Biochemist: How does a nanobody grip a hydrophobic patch of strand and helix bordered by arginines? That is the problem posed by this site on the CRISPR-associated endoribonuclease Cas2 from Chloroflexota.

The target is: MRCLLIYDIPNDRARQKIADACLDYGLQRIQYSAFSGNLSRTHQRELMTEVKRRLGKNAGNIQLFTFPDDIWNARRVINQGESHE

The starting nanobody is: QVQLQESGGGLVQAGGSLRLSCAASGSIPDIDTMGWYRQAPGKEREFVAAIIGDFITVYADSVKGRFTISRDNAKNTVYLQMNSLKPEDTAVYYCAVYESDDPDSEYWGQGTQVTVSS

Predicted starting complex, target first:
Amino acid sequence: MRCLLIYDIPNDRARQKIADACLDYGLQRIQYSAFSGNLSRTHQRELMTEVKRRLGKNAGNIQLFTFPDDIWNARRVINQGESHE
Amino acid sequence: QVQLQESGGGLVQAGGSLRLSCAASGSIPDIDTMGWYRQAPGKEREFVAAIIGDFITVYADSVKGRFTISRDNAKNTVYLQMNSLKPEDTAVYYCAVYESDDPDSEYWGQGTQVTVSS
Repeated sequence: MRCLLIYDIPNDRARQKIADACLDYGLQRIQYSAFSGNLSRTHQRELMTEVKRRLGKNAGNIQLFTFPDDIWNARRVINQGESHE
Repeated sequence: QVQLQESGGGLVQAGGSLRLSCAASGSIPDIDTMGWYRQAPGKEREFVAAIIGDFITVYADSVKGRFTISRDNAKNTVYLQMNSLKPEDTAVYYCAVYESDDPDSEYWGQGTQVTVSS
């Protein structure tokens, strides 16, 4: 199952620890506060337990969405970078 | 257990419109993702549209610009507004829901027939 983990965490240290947990589980950063990858249900549960622990008493919101890859692959993407011509 | 009931299918002329509904009932968990798939005779089931949470919408290329997915969380219902229908849209349309905490994260309705005549 494809996973999307997104968060909004004001505290810099807590935010860094949560990003590190996502990377440790093999998720890829897709935006500043968004990670995606394929996880087993066991790993999804472990990751959510770990990010809750790292959030501790800090304010924040963490969401995990799970869906088939065909939904992920149908997403619309716009990438615009700086152009030098 | 979640039970899904599709409605709104039928026969329509090409260029016409239909609105499908899928209501979830029973033991309703936190539903994160809801979507629509369709299956034409002799073909594999294909993805049509999904809404992730209540803010990310995703569409198959074949329906972009013509179909709009939405949900009403108070009613646990997902909708598919289908405009500018074409004969190739003819299929049985299935609603599906996915939840993050269920070991079986996938629930399907029985389907509703959509037939678009030329």

Structural biologist: Every structure and binding outcome here is computed, not measured. Numbering runs sequentially along each chain, without an antibody scheme.

Biochemist: How is binding affected by D32E, F55M, Y98P and S100L?

Structural biologist: Negatively, in the prediction, so the starting design stays. Originally, binder Asp32 and Phe55 rest against target Phe65, and binder Tyr98 against target Pro68. The variant has no reliable pose. Losing two aromatic rings may matter, but no mutation is isolated.

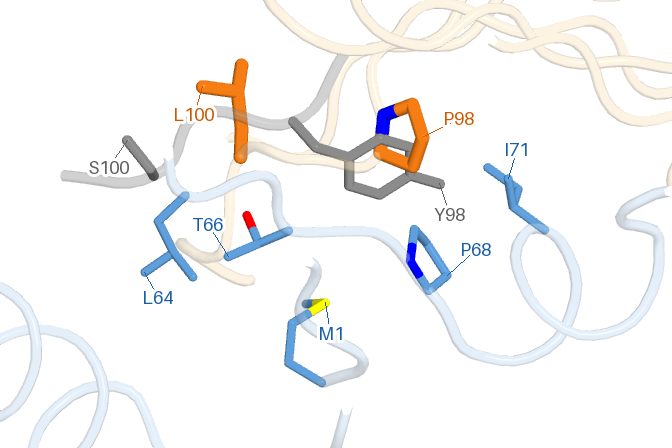
Y98P and S100L near target Leu64, Thr66 and Pro68, with old side chains gray, new ones orange and target residues blue. These views use one predicted model apiece and draw its polar contacts as dashes; the text counts only contacts that most of the models share.

Biochemist: Briefly, what is the expected effect of Y98F?

Structural biologist: It is expected to enhance binding, and this design becomes the current lead. The CDR3 ring keeps target Pro68 and adds Ile71, suggesting that it fits this nonpolar spot better without a hydroxyl. Binder Ile31 replaces Asp32 against target Phe65, while binder Ser100 gains contact with that ring and a backbone hydrogen bond to target Thr66.

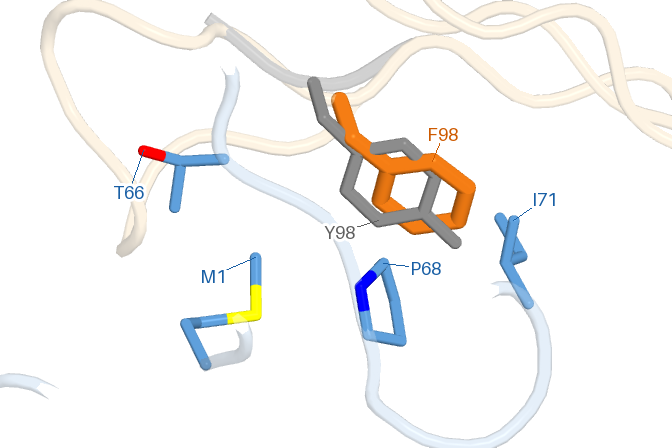
Y98F beside target Pro68 and Ile71.

Biochemist: Do I31V and T33Y leave binding intact?

Structural biologist: No, they are predicted to impair it severely. In the current lead, these CDR1 positions touch target Phe65 and Phe67 respectively; the variant cannot be placed with confidence. Tyrosine may be too large for the threonine's space, though shortening the isoleucine could also contribute.

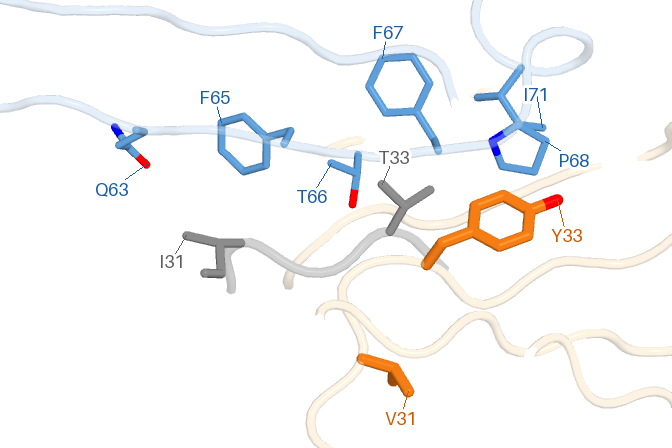
T33Y and I31V near target Phe65 and Phe67.

Biochemist: Is G53V a gain or a loss?

Structural biologist: A large predicted loss. Gly53 in CDR2 only grazes target Phe65, yet valine alone leaves no dependable pose. The loop probably needs the space or backbone freedom that glycine allows.

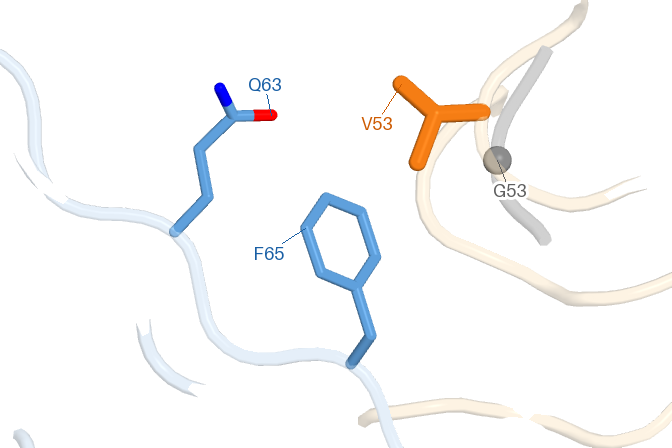
G53V near target Gln63 and Phe65.

Biochemist: How do I52M, V58W, F98Y and D102Q affect binding?

Structural biologist: Very negatively, as modelled, with no settled pose. In the current lead, binder Ile52 spans target Phe65, Phe67 and Ile71, binder Val58 meets target Ile71 and Ala74, and binder Asp102 forms a salt bridge with target Arg41. Crowding, the lost charge or the restored hydroxyl could each contribute.

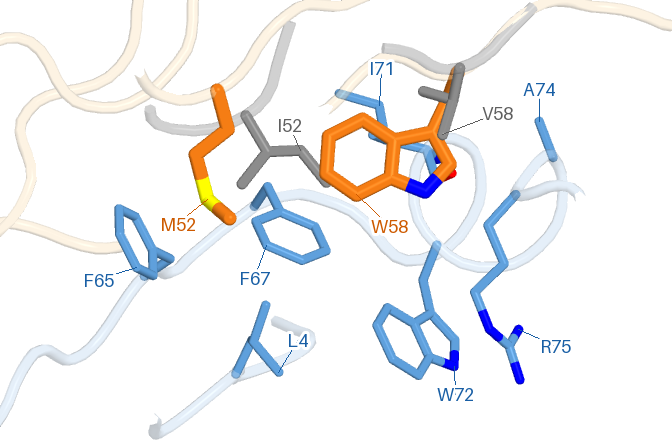
V58W and I52M, overlaid on the earlier design's pose, near target Phe65, Phe67, Ile71 and Ala74.

Biochemist: What should I expect from A50H with V58A?

Structural biologist: Expect greatly diminished binding. Both CDR2 residues originally lie against target Ile71, and the variant finds no convincing placement. Histidine may force polar bulk against the helix while alanine withdraws some packing.

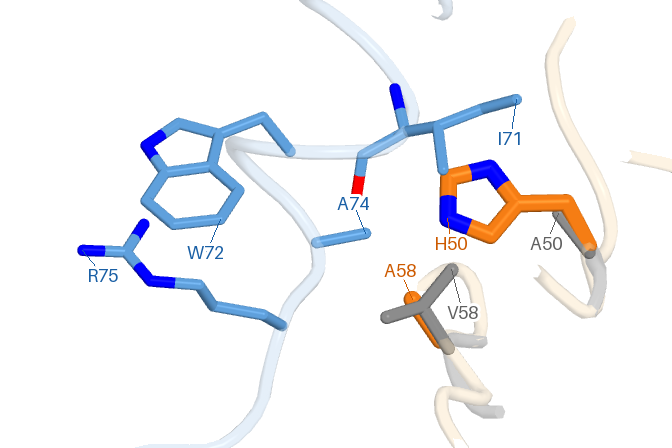
A50H and V58A, overlaid on the earlier design's pose, near target Ile71 and Ala74.

Biochemist: Does binding hold up with Y59D and E99L?

Structural biologist: Yes, it is predicted to improve, and both join the current lead. Before and after, binder positions 59 and 99 merely brush target Ala74 and Thr66 respectively, so their own contacts don't explain it. Elsewhere, binder Phe47, Phe98 and Ser100 gain packing against target Asp70, Phe67 and Leu64 respectively. Binder Val58 leaves target Ile71, and Ser100 gives up target Phe65 and its bond to Thr66.

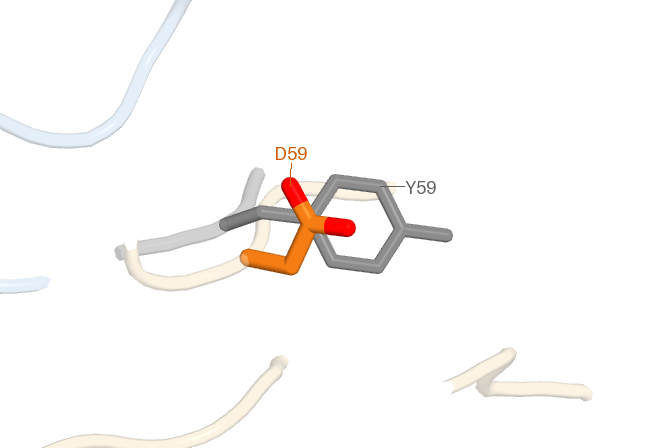
Y59D, with no target residue close enough to be drawn.

Biochemist: Would you call I31N with D102G a gain or a loss?

Structural biologist: A predicted gain, and both are carried forward. Binder Ile31 lies against target Gln63 and Phe65; asparagine keeps Phe65 and hydrogen-bonds to the backbone of target Leu64. In CDR3, Gly102 extends backbone hydrogen bonding from target Arg41 to Arg45 as well, and binder Asp101 and Asp104 gain backbone bonds to Arg41. Glycine may let the loop settle against the arginines, though either mutation could drive the gain.

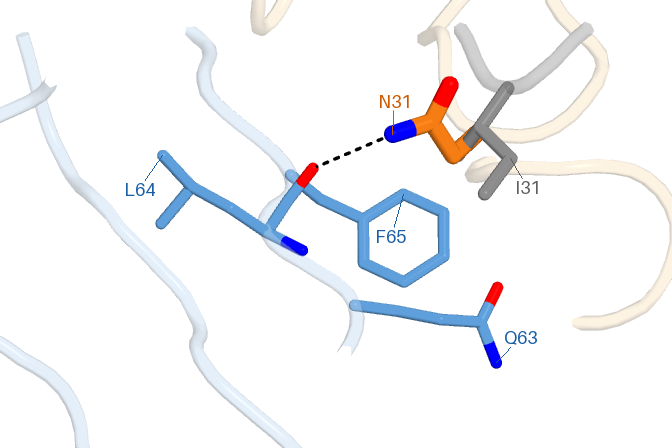
I31N beside target Gln63, Leu64 and Phe65.

Biochemist: How does binding respond to N31R, I52Y, L99Y and G102S?

Structural biologist: Very negatively, by prediction, and no trustworthy pose emerges. The current lead uses positions 31, 99 and 102 for hydrogen bonds involving backbone, and Ile52 for central packing. Every replacement is larger, so crowding is plausible.

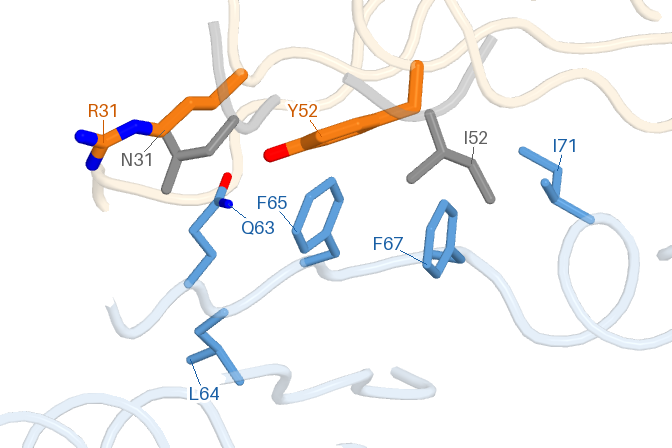
I52Y and N31R near target Leu64, Phe65, Phe67 and Ile71.

Biochemist: In short, what is expected of M34F and S100V?

Structural biologist: Essentially no effect is expected, so the current lead stays. Binder position 34 makes no consistent target contact either way. Binder Ser100 touches target Leu64 and bonds to its backbone; valine instead covers Leu64, Phe65 and Thr66, with a backbone bond to target Arg41. Binder Asn31 and Asp101 also lose hydrogen bonds, perhaps cancelling the added packing.

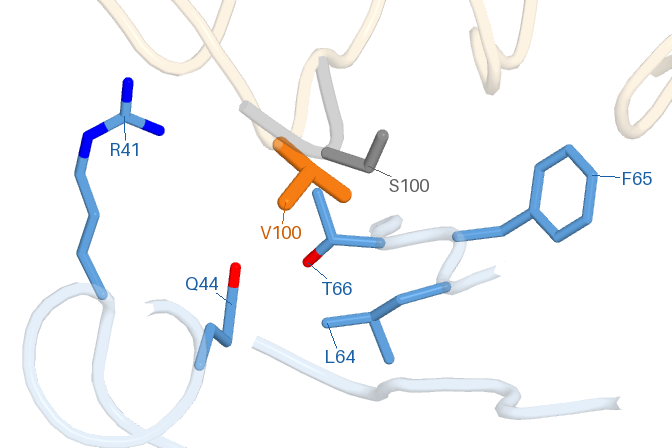
S100V among target Arg41, Leu64, Phe65 and Thr66.

Biochemist: Is binding preserved with D30R, T33I, F98Y and D104S?

Structural biologist: No, modelled binding is badly impaired. Binder position 30 stays off the target, and 33 keeps target Phe67. However, binder Tyr98 loses target Met1, and Ser104 lacks the aspartate's backbone bond to target Arg41. Binder Ile52 and Phe55 slip off target Ile71 and Phe65 respectively. The added positive charge may also suit this arginine-rich site poorly.

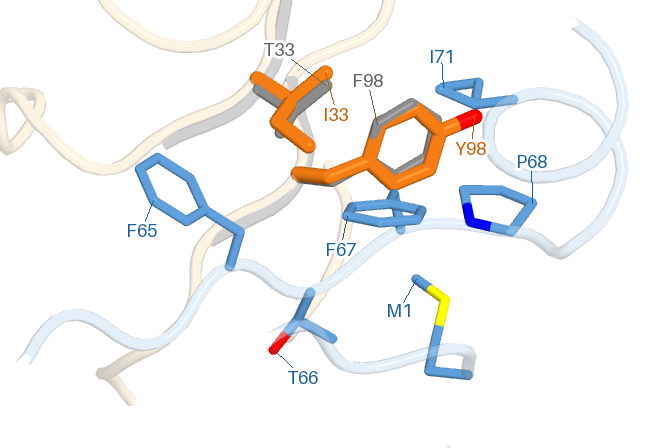
F98Y and T33I near target Met1, Phe67, Pro68 and Ile71.

Biochemist: Are I52R and G102H a gain or a loss?

Structural biologist: A heavy computed loss, without a credible pose. Arginine puts a charge where binder Ile52 meets the hydrophobic patch, and histidine replaces the glycine bonded to target Arg41 and Arg45. Either could be responsible.

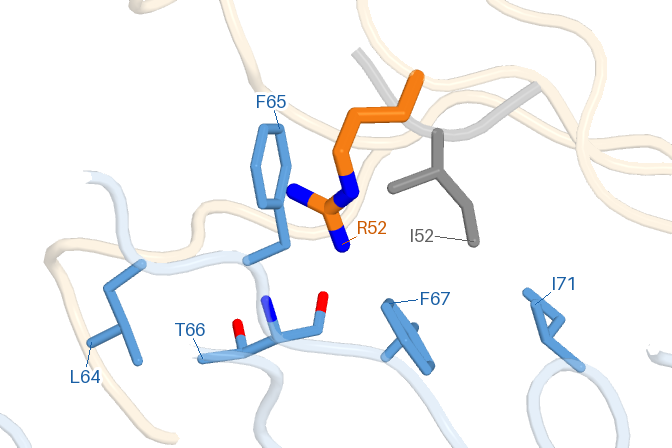
I52R, overlaid on the earlier design's pose, near target Phe65, Phe67 and Ile71.

Biochemist: How is binding affected by F98L and D101Q?

Structural biologist: Very negatively, the prediction says, and the placement becomes uncertain. Binder Phe98 reaches target Met1, Phe67, Pro68 and Ile71, while binder Asp101 makes a backbone bond to target Arg41. Leucine may not cover the ring's footprint, but removing an acid near arginine could matter too.

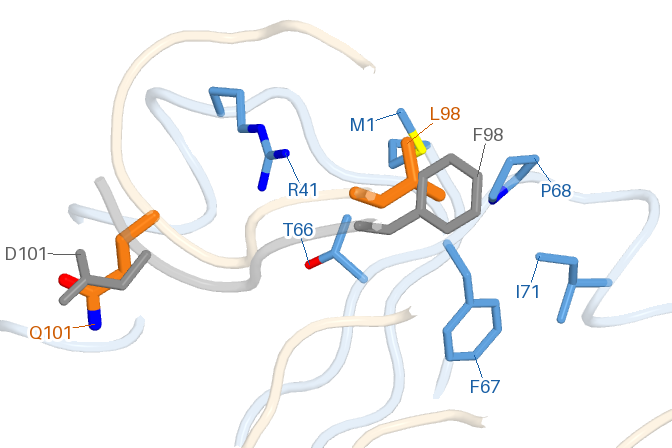
F98L and D101Q near target Arg41, Phe67, Pro68 and Ile71.

Biochemist: What is the expected effect of N31W, A50V, G102Q and S105Y?

Structural biologist: They are expected to diminish binding sharply. Binder Trp31 loses the asparagine's hold on target Leu64 and Phe65, and binder Gln102 loses the backbone bonds to target Arg41 and Arg45. Binder Val50 keeps target Ile71, but neighbouring Ile52 loses it. Binder Tyr105 adds target Met1, apparently too little compensation.

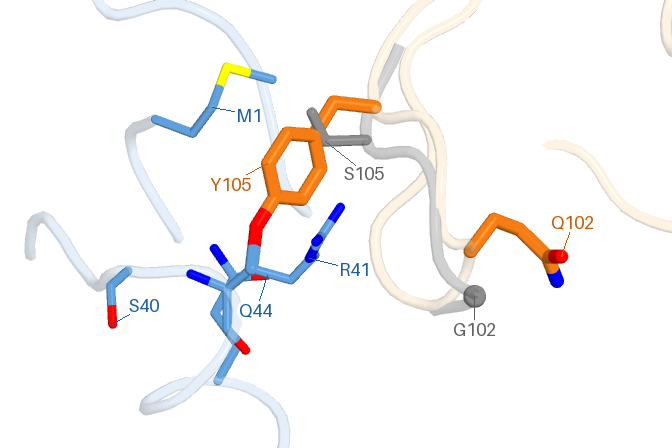
S105Y and G102Q near target Met1, Arg41 and Gln44.

Biochemist: Do P29F, M34F, S100V and D104E leave binding intact?

Structural biologist: Yes, and they are predicted to improve it, making this the current lead. Binder positions 29 and 34 remain without stable target contacts. Binder Val100 trades serine's hydrogen bond for packing against target Phe65, and binder positions 101 and 104 lose backbone bonds to target Arg41. Farther away, target Arg76 gains a backbone bond with binder Asp59 and a salt bridge with binder Asp61. Since M34F with S100V is neutral, P29F or D104E probably contributes, perhaps indirectly.

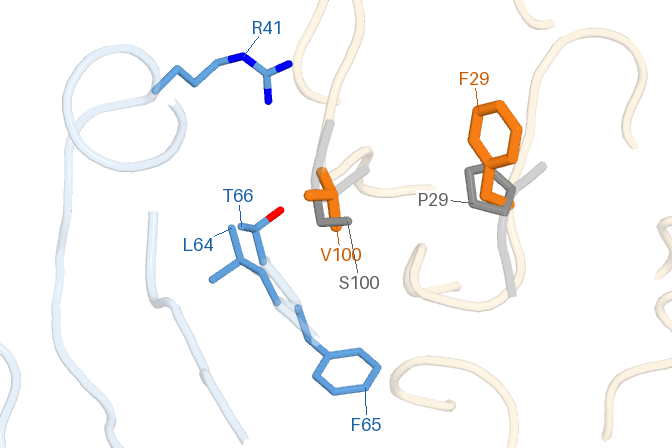
S100V and P29F, with target Arg41, Leu64, Phe65 and Thr66.

Biochemist: Is the design with N31V, F55I, G102D and S105D a gain or a loss?

Structural biologist: A predicted loss. Binder Val31 and Ile55 still touch target Phe65, but valine cannot make asparagine's bond to target Leu64. Binder Asp102 keeps the backbone bond to target Arg41 and drops Arg45. Binder Asp105 gains a salt bridge to Arg41, seemingly not enough to offset those losses.

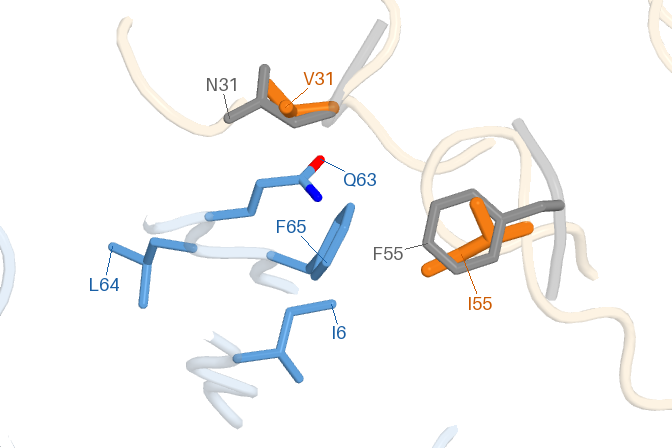
N31V and F55I near target Ile6, Leu64 and Phe65.

Biochemist: Which design is best overall?

Structural biologist: The one carrying P29F, I31N, M34F, Y59D, Y98F, E99L, S100V, D102G and D104E. Its predicted binding is far better than the starting design's, and its interface is confidently modelled.

Its sequence is: QVQLQESGGGLVQAGGSLRLSCAASGSIFDNDTFGWYRQAPGKEREFVAAIIGDFITVDADSVKGRFTISRDNAKNTVYLQMNSLKPEDTAVYYCAVFLVDGPESEYWGQGTQVTVSS

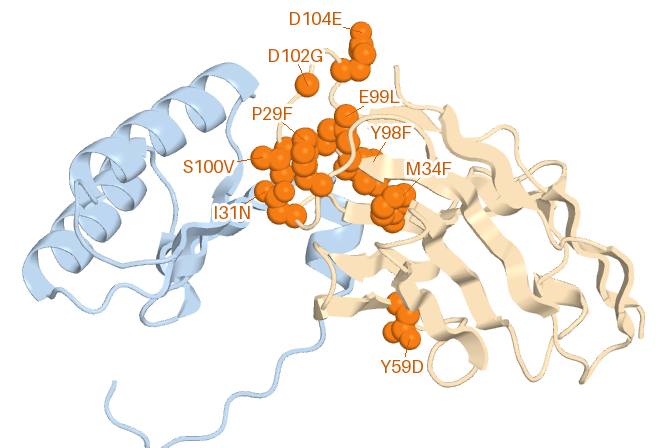
The final complex, with the target pale blue, the binder pale orange and side chains that differ from the start as orange spheres.

Biochemist: So what does this target want from a binder?

Structural biologist: The predictions favor closely fitted nonpolar cover for target Phe65, Phe67, Pro68 and Ile71. Binder Ile52 and Phe98 supply it, supported by compact Thr33 and Ala50, aromatic Phe47 and Phe55, and Val100. Single mutations give the clearest preferences: phenylalanine over tyrosine at binder position 98, and glycine over valine at 53.

Around that patch, they favor polar partners: binder Asn31 for the backbone of target Leu64, binder Tyr37 for target Asp70, and binder Gly102 for backbone bonds to target Arg41 and Arg45. Acids complement the rim, with binder Asp101 pairing with target Arg45, and binder Asp59 and Asp61 with target Arg76.

They disfavor bulk at binder positions 33, 50 and 102, a charge or large ring at 52, and giving up the hydrogen bond at 31, although those warnings come from combined mutations and are less certain.